Researcher: The target is a plasmid stabilization system protein from Alphaproteobacteria, with this sequence: MKRPVVWAADATRDALNILSHIAEDDPDVAERIVDLIKAAGTSLGEIPTGRPGPVSGTFEKSLAPLPWILCYAVDDVPDEQRILILRVIHTARSWPKDAWPEQT

The starting nanobody, numbered sequentially along its chain, is: QLQLVESGGGLVQAGGSMRLSCAASGTFFIYWMGWHRQAPGKQRELVARIGGGRAKYDDSVKGRFTISRDNTKNTVYLQMNSLKVEDTAVYYCAAKTFNISDEDYKKEYWGQGTQVTVSS

In silico complex, binder last:
């Protein structure tokens, strides 16, 4: 069973910032990175393979060996269950537990 | 849809100069714009492209061509100096857009092309 995958506005902005930053140095690398991020997000719709996140109800999917994590939730909407990708964050920075509720 | 409007082109003598322009219309994030060319009987090849501020050039045009981008207008320019007969080709403007929330998250758009002819 395949669930729809939706990118929240914050996650879309995160991905755009990653692409923009890397593309200043090497647009070809930026394209490869974005392809990998997109594929990882899409795969969560087939099998949501992440660890529990620091905020209850959230999960983290590592993109190793890339230095990013997809932060997502399983969002129950009428007539369907979906994967909502909330953020794309760098592995060297943990999102503080109490910061997530303030940003949603 | 993103539309690319090219201007410039035409006939110029070898050693001369010419400037191509391409304006993008639309509300898309464009992470690179550039120029390709196709000479008769050859495949289309990259001439120059520019992203966030860095430009890349094909070796055959380095030092002679300069690409620049006005991000406030989403317009790219190609200044072509010291033109050679082998620069004769149709020049195509191209742009690549990105939106990760779309299923087709990367799109490439092309202009209709403009003929540049360098006479000896």
């Amino acid at each position: 069973m395949k669930r729809p995958v939706v990118w929240a506005a914050d996650a879309t902005r995160d991905a755009l910032n990653i692409l923009s930053h890397i593309a200043e140095d090497d647009p070809d690398v930026a394209e490869r990175i974005v392809d990998l991020i997109k594929a990882a997000g899409t795969s969560l719709g087939e099998i949501p393979t992440g660890r529990p996140g620091p905020v209850s109800g959230t999960f983290e999917k590592s993109l190793a060996p890339l230095p990013w994590i997809l932060c997502y939730a399983v969002d129950d909407v009428p007539d369907e269950q979906r994967i909502l990708i909330l953020r794309v964050i760098h592995t060297a920075r943990s999102w503080p537990k109490d910061a997530w509720p303030e940003q949603t | 849809q993103l539309q690319l409007v090219e201007s410039g082109g035409g006939l110029v003598q070898a050693g001369g100069s010419m400037r191509l322009s391409c304006a993008a219309s639309g509300t898309f994030f464009i992470y690179w714009m550039g120029w390709h060319r196709q000479a008769p009987g050859k495949q289309r090849e990259l001439v120059a492209r520019i992203g966030g501020g860095r430009a890349k050039y094909d070796d055959s045009v380095k030092g002679r061509f300069t690409i620049s981008r006005d991000n406030t207008k989403n317009t790219v320019y190609l200044q072509m100096n010291s033109l050679k007969v082998e620069d004769t080709a149709v020049y195509y403007c191209a742009a690549k857009t990105f939106n990760i929330s779309d299923e087709d998250y990367k799109k490439e758009y092309w202009g209709q092309g403009t003929q540049v002819t360098v006479s000896s």

Modeller: All structures and binding effects here are computational predictions, with no experimental measurements behind them.

Researcher: What does Y105E, in the binder's CDR3, do?

Modeller: Computed binding goes down. Tyr105 lies against the target's Val34, Asp35 and Lys38 and hydrogen bonds to Asp35, while glutamate finds no lasting partner. The binder shifts, gaining some polar links but losing those to target Glu31 and Asp28. An aromatic ring probably suits this helix surface better than a negative charge near Asp35. The starting design remains the running best.

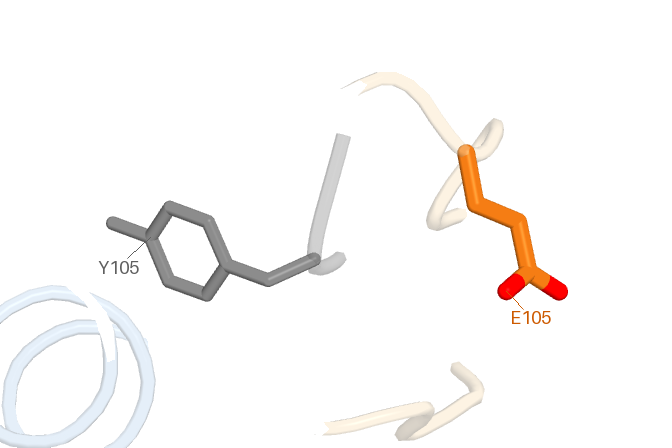
Y105E is shown with the old binder overlaid on the new pose, the old side chain gray and the new one orange; target residues, blue in close-ups, are too distant to appear here. The close-ups each come from a single predicted structure, whose polar contacts are dashed; the text follows the consensus of the predictions, so the two can differ.

Researcher: How about K96R, also in CDR3?

Modeller: That variant comes out ahead in the prediction and becomes the running best. Lys96 rests against target Glu31 and forms a salt bridge with it; arginine keeps the bridge without the packing. Its broad guanidinium group may meet the carboxylate at a better angle, though the contacts alone don't explain the gain.

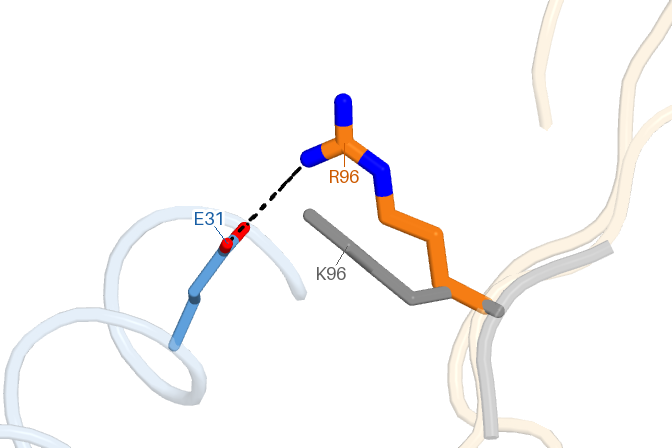
The K96R swap is shown beside target Glu31.

Researcher: And G51S together with R54S, in CDR2?

Modeller: The pair is predicted to destabilize the complex, so neither swap is kept. Gly51 only grazes target Ala23, Glu24 and Pro27, while Ser51 settles against Pro27. Arg54 touches target Asp25 and forms a salt bridge with Asp26; Ser54 trades both for contact with Glu24. Either the added bulk or the lost charge could be responsible.

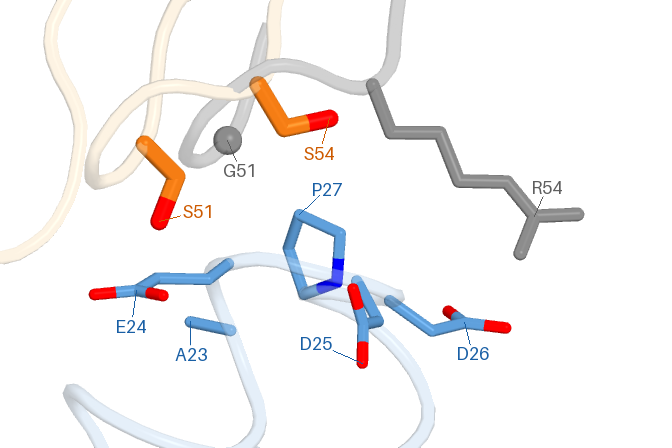
G51S and R54S are shown with the target stretch from Ala23 to Pro27.

Researcher: What does G51S do alone?

Modeller: It also comes out behind the running best in the prediction. Serine again presses on target Pro27, where glycine only brushes the surface. This spot may have little room, or the loop may need glycine's backbone freedom. Since G51S is unfavorable by itself, the paired result can't be pinned on R54S.

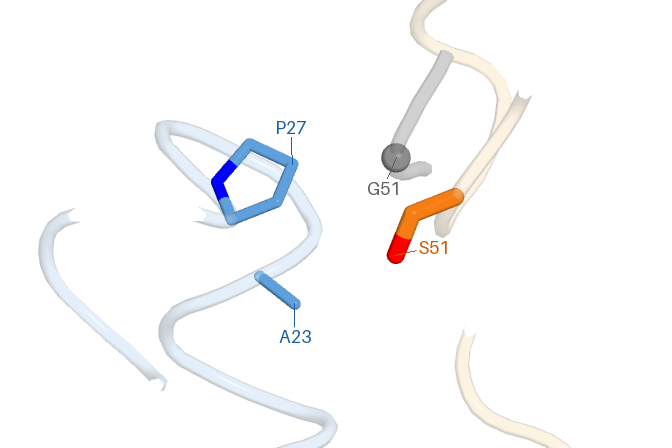
G51S is shown near target Ala23 and Pro27.

Researcher: What happens with Y31R in CDR1?

Modeller: Computed binding goes down sharply. The binder's Tyr31 sits against target Leu19 and Glu31 and hydrogen bonds to that glutamate. Arginine touches both and forms a salt bridge instead, so the contacts offer no obvious reason for the drop. Perhaps the bridge fails to repay the cost of stripping water from a charge and immobilizing a flexible chain.

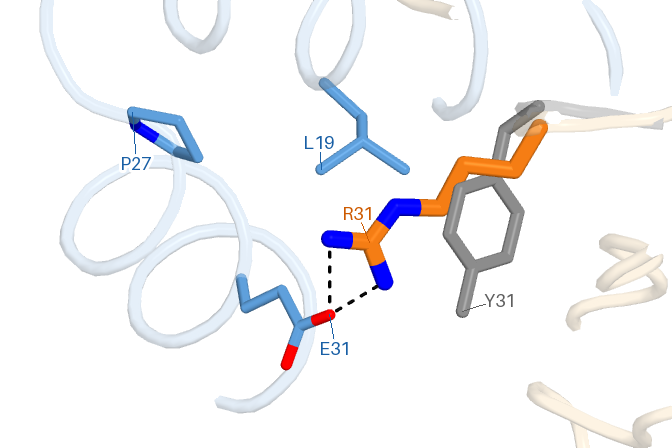
Y31R is shown with target Leu19, Pro27 and Glu31, the old binder overlaid on the new pose.

Researcher: How does F98V fare in CDR3?

Modeller: It comes out behind in the prediction. Phe98 spans a hydrophobic patch made of target Ala15, Leu16, Leu19 and Val34, whereas valine reaches only Val34. The hydrogen bond from binder Tyr31 to target Glu31 also disappears. Valine is nonpolar too, but apparently too short to cover the patch.

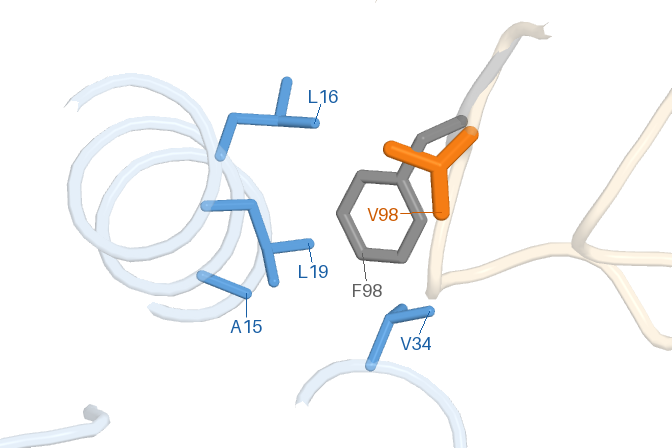
F98V is shown among target Ala15, Leu16, Leu19 and Val34.

Researcher: What about R49I in CDR2?

Modeller: This swap is predicted to destabilize the complex. Arg49 forms a salt bridge with target Asp28, and isoleucine makes no persistent contact in its place. Losing a positive partner for this acidic part of the target is the likely cost. The running best still carries only K96R.

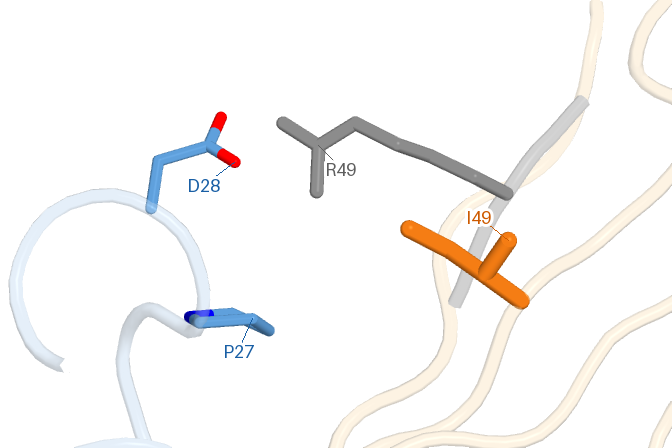
R49I is shown with target Pro27 and Asp28.

Researcher: And A55T, in the same loop?

Modeller: Computed binding goes up, and A55T joins K96R in the running best. Neither alanine nor threonine holds a contact with the target here. Elsewhere, binder Phe29 gains contact with target Ala23, and binder Trp32 gains a hydrogen bond to target Asp28. The benefit looks indirect, perhaps because the branched threonine adjusts how the loops sit.

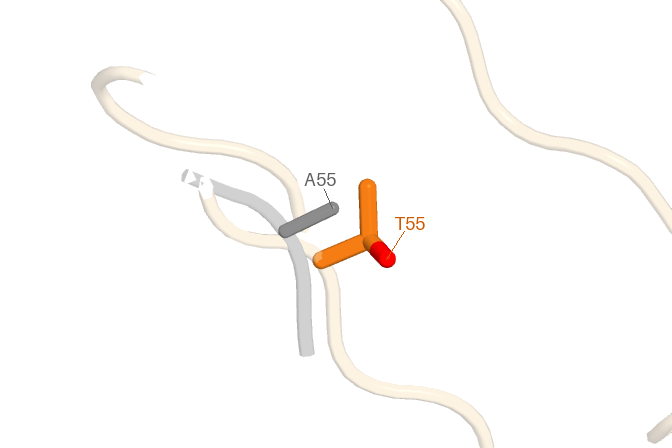
A55T is shown with no target residue near enough to draw.

Researcher: What does R54S do by itself on that design?

Modeller: It comes out far behind in the prediction. Here Arg54 hydrogen bonds to the backbone of target Asp25, lies along Asp26 and Pro27, and forms a salt bridge with Asp26. Serine keeps none of this, and the binder moves. Its Phe29 leaves target Ser20 and Ala23 for Thr12, while its Tyr31 picks up Leu16 and Leu19 but loses the hydrogen bond to Glu31. In this design, Arg54 seems to anchor CDR2.

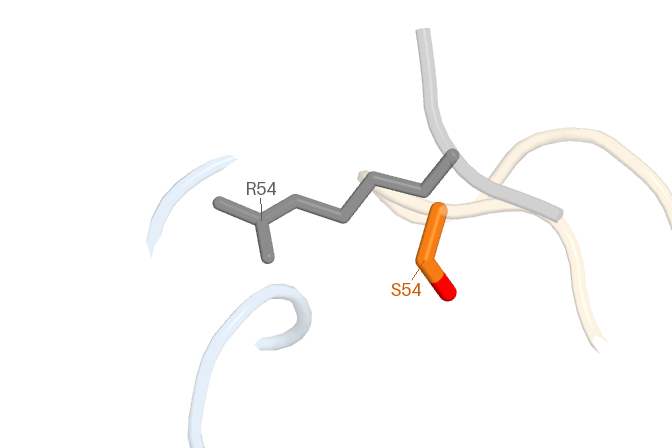
R54S is shown with the old binder overlaid on the new pose and no target residue within drawing range.

Researcher: How about F28E in CDR1 with G53N in CDR2?

Modeller: Together they are predicted to stabilize the complex, and both enter the running best. Binder position 28 has no sustained target contact as either phenylalanine or glutamate. Gly53 only skims target Glu24, whereas Asn53 hydrogen bonds to that residue's backbone, including through its own main chain. That is a plausible source of the gain, but no variant separates the two swaps.

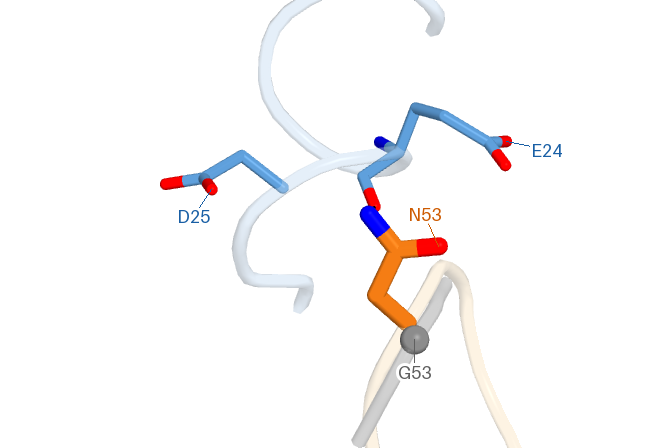
G53N is shown beside target Glu24 and Asp25.

Researcher: What comes of F98W with I100L, both in CDR3?

Modeller: Computed binding goes down a long way. Phe98 now contacts target Leu19, Ala30, Glu31 and Val34, and tryptophan retains all but Glu31. Ile100 nestles among target Trp7, Thr12, Ala15, Ile37 and Lys38. Leucine keeps Trp7, Lys38 and the backbone hydrogen bond to Lys38, and adds Val34, but loses the rest. New polar links from binder Ser101 and Lys106 don't make up the difference. Both swaps preserve hydrophobic character, so shape probably matters, although their separate effects are unknown.

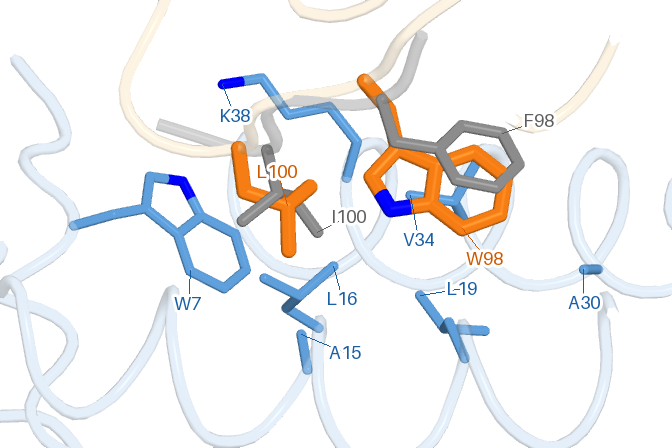
F98W and I100L are shown with target Trp7, Ala15, Leu16, Leu19, Ala30, Val34 and Lys38.

Researcher: And R54T in CDR2?

Modeller: Computed binding is about level, and the running best stays as it is. Threonine keeps arginine's hydrogen bond to the backbone of target Asp25 and its contact with Pro27, but gives up the packing and salt bridge with Asp26. That charge pair appears dispensable in this design.

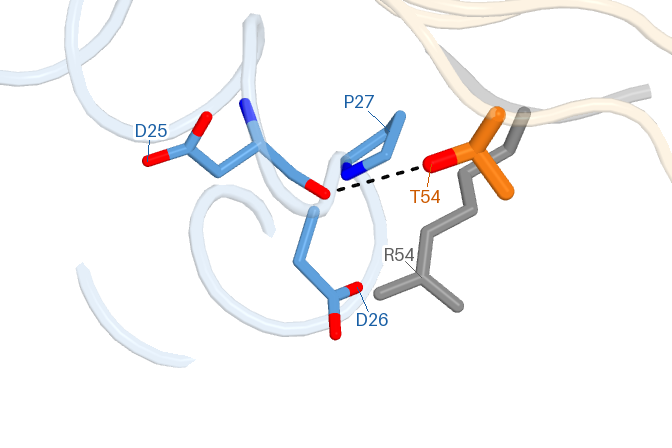
R54T is shown with target Asp25, Asp26 and Pro27.

Researcher: What about R54S on the current running best?

Modeller: It comes out roughly even in the prediction, so Arg54 stays. Serine retains only the contact with target Pro27, losing the links to Asp25 and Asp26. The same swap is very costly before F28E and G53N are present. One reading is that Asn53 now holds the loop against the target backbone, making arginine's grip redundant. A swap's effect can depend on the rest of the binder.

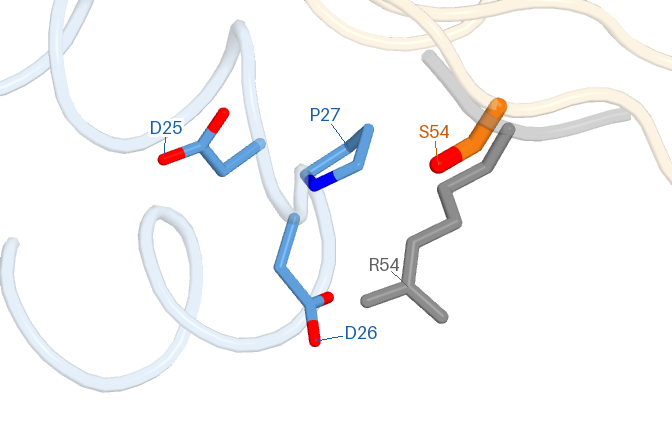
R54S is shown next to target Asp25, Asp26 and Pro27.

Researcher: How does I100D do in CDR3?

Modeller: It is predicted to destabilize the complex severely. Aspartate touches only target Leu16, abandoning isoleucine's whole site around Trp7, Ala15 and Ile37. The backbone hydrogen bonds from binder positions 100 and 102 to target Lys38 both vanish. A carboxylate is probably too costly to bury in that largely nonpolar site, and new salt bridges from binder Arg54 and Lys106 don't compensate.

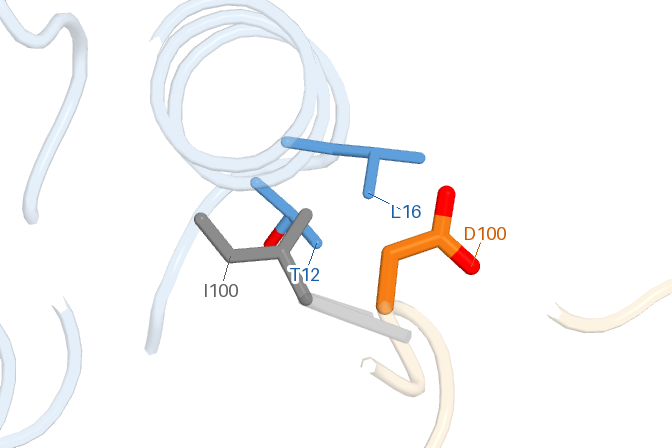
I100D is shown with target Thr12 and Leu16, the old binder overlaid on the new pose.

Researcher: What does Y31E do in CDR1?

Modeller: That variant falls far behind in the prediction. Binder Tyr31 now rests on target Pro27 and Glu31, hydrogen bonding to the latter. The new glutamate keeps Pro27 but sits close to the target's negatively charged Asp28 and Glu31. Binder Trp32 and Lys56 also lose their hold on Asp28. Repulsion is a likely cause, but since arginine also fares badly, this position seems to favor tyrosine's neutral ring and hydroxyl over either charge.

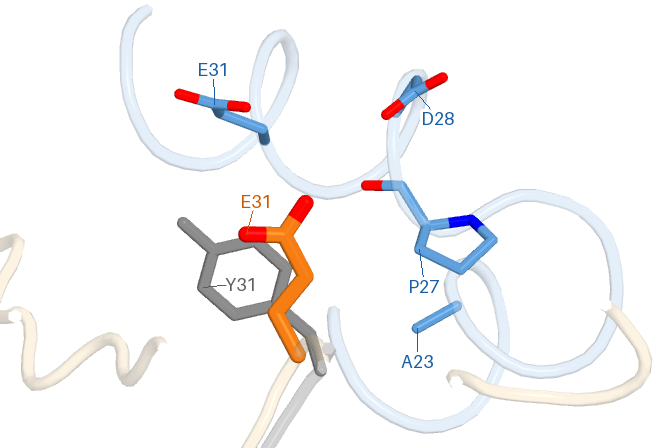
Y31E is shown with target Ala23, Pro27, Asp28 and Glu31.

Researcher: And F29D in CDR1 with S101M in CDR3?

Modeller: Computed binding goes down steeply. Phe29 covers target Leu16, Ser20 and Ala23, while aspartate reaches only Leu16. Binder position 101 touches target Thr12 as either serine or methionine. The binder repositions, gaining some packing, but its Trp32 loses target Asp28 and its Asn53 loses the main-chain bond to Glu24. Removing the ring from the helix face may be the cause, though methionine could contribute.

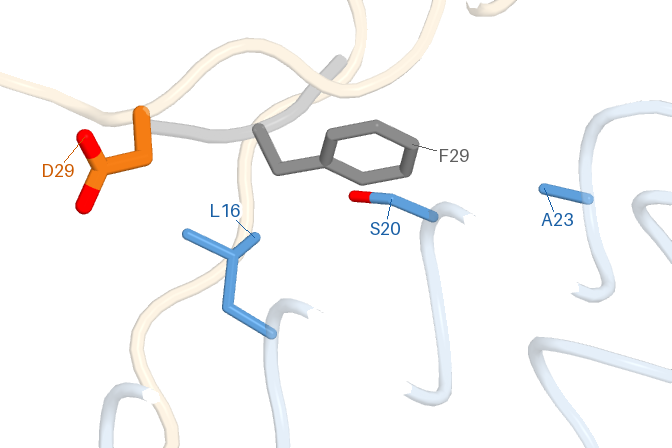
F29D is shown with target Leu16, Ser20 and Ala23.

Researcher: Which design is best overall?

Modeller: The one carrying F28E, G53N, A55T and K96R. It comes out far ahead of the start in the prediction, with a confidently modelled interface. Its sequence is: QLQLVESGGGLVQAGGSMRLSCAASGTEFIYWMGWHRQAPGKQRELVARIGGNRTKYDDSVKGRFTISRDNTKNTVYLQMNSLKVEDTAVYYCAARTFNISDEDYKKEYWGQGTQVTVSS

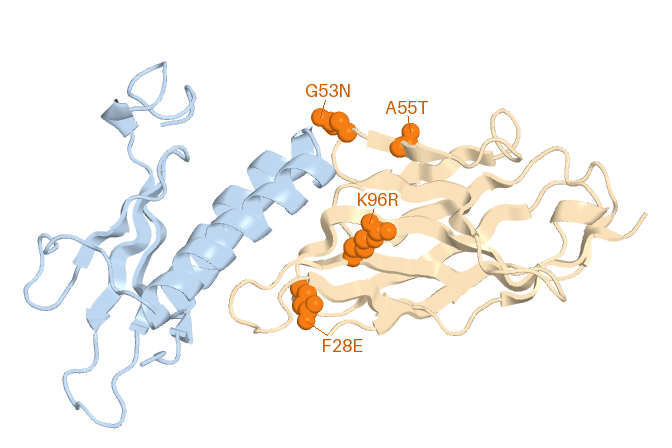
The whole final complex is shown with the target pale blue, the binder pale orange and the side chains changed from the start as orange spheres.

Researcher: What does this target want from a binder?

Modeller: The predictions favor well-fitted hydrophobic side chains on its helices: binder Phe98 over target Leu19 and Val34, Ile100 among Trp7, Ala15 and Ile37, and probably Phe29 along Leu16, Ser20 and Ala23. They favor tyrosines at binder positions 31 and 105, which combine packing with hydrogen bonds to target Glu31 and Asp35, respectively.

Along the target's acidic stretch from Glu24 to Asp28, the best model uses hydrogen bond donors and positive charges from binder Trp32, Asn53, Arg54 and Lys56. Position 54 tolerates serine or threonine once Glu28 and Asn53 are in the binder. Gly51, Arg49, Thr55 and Arg96 are preferred to the alternatives tried, although none has a firm target contact in the final model.

The predictions argue against acidic residues at binder positions 31, 100 and 105, arginine at 31, and shrinking Phe98 to valine. Above all, they favor preserving close aromatic and aliphatic packing, even where giving it up brings a new salt bridge.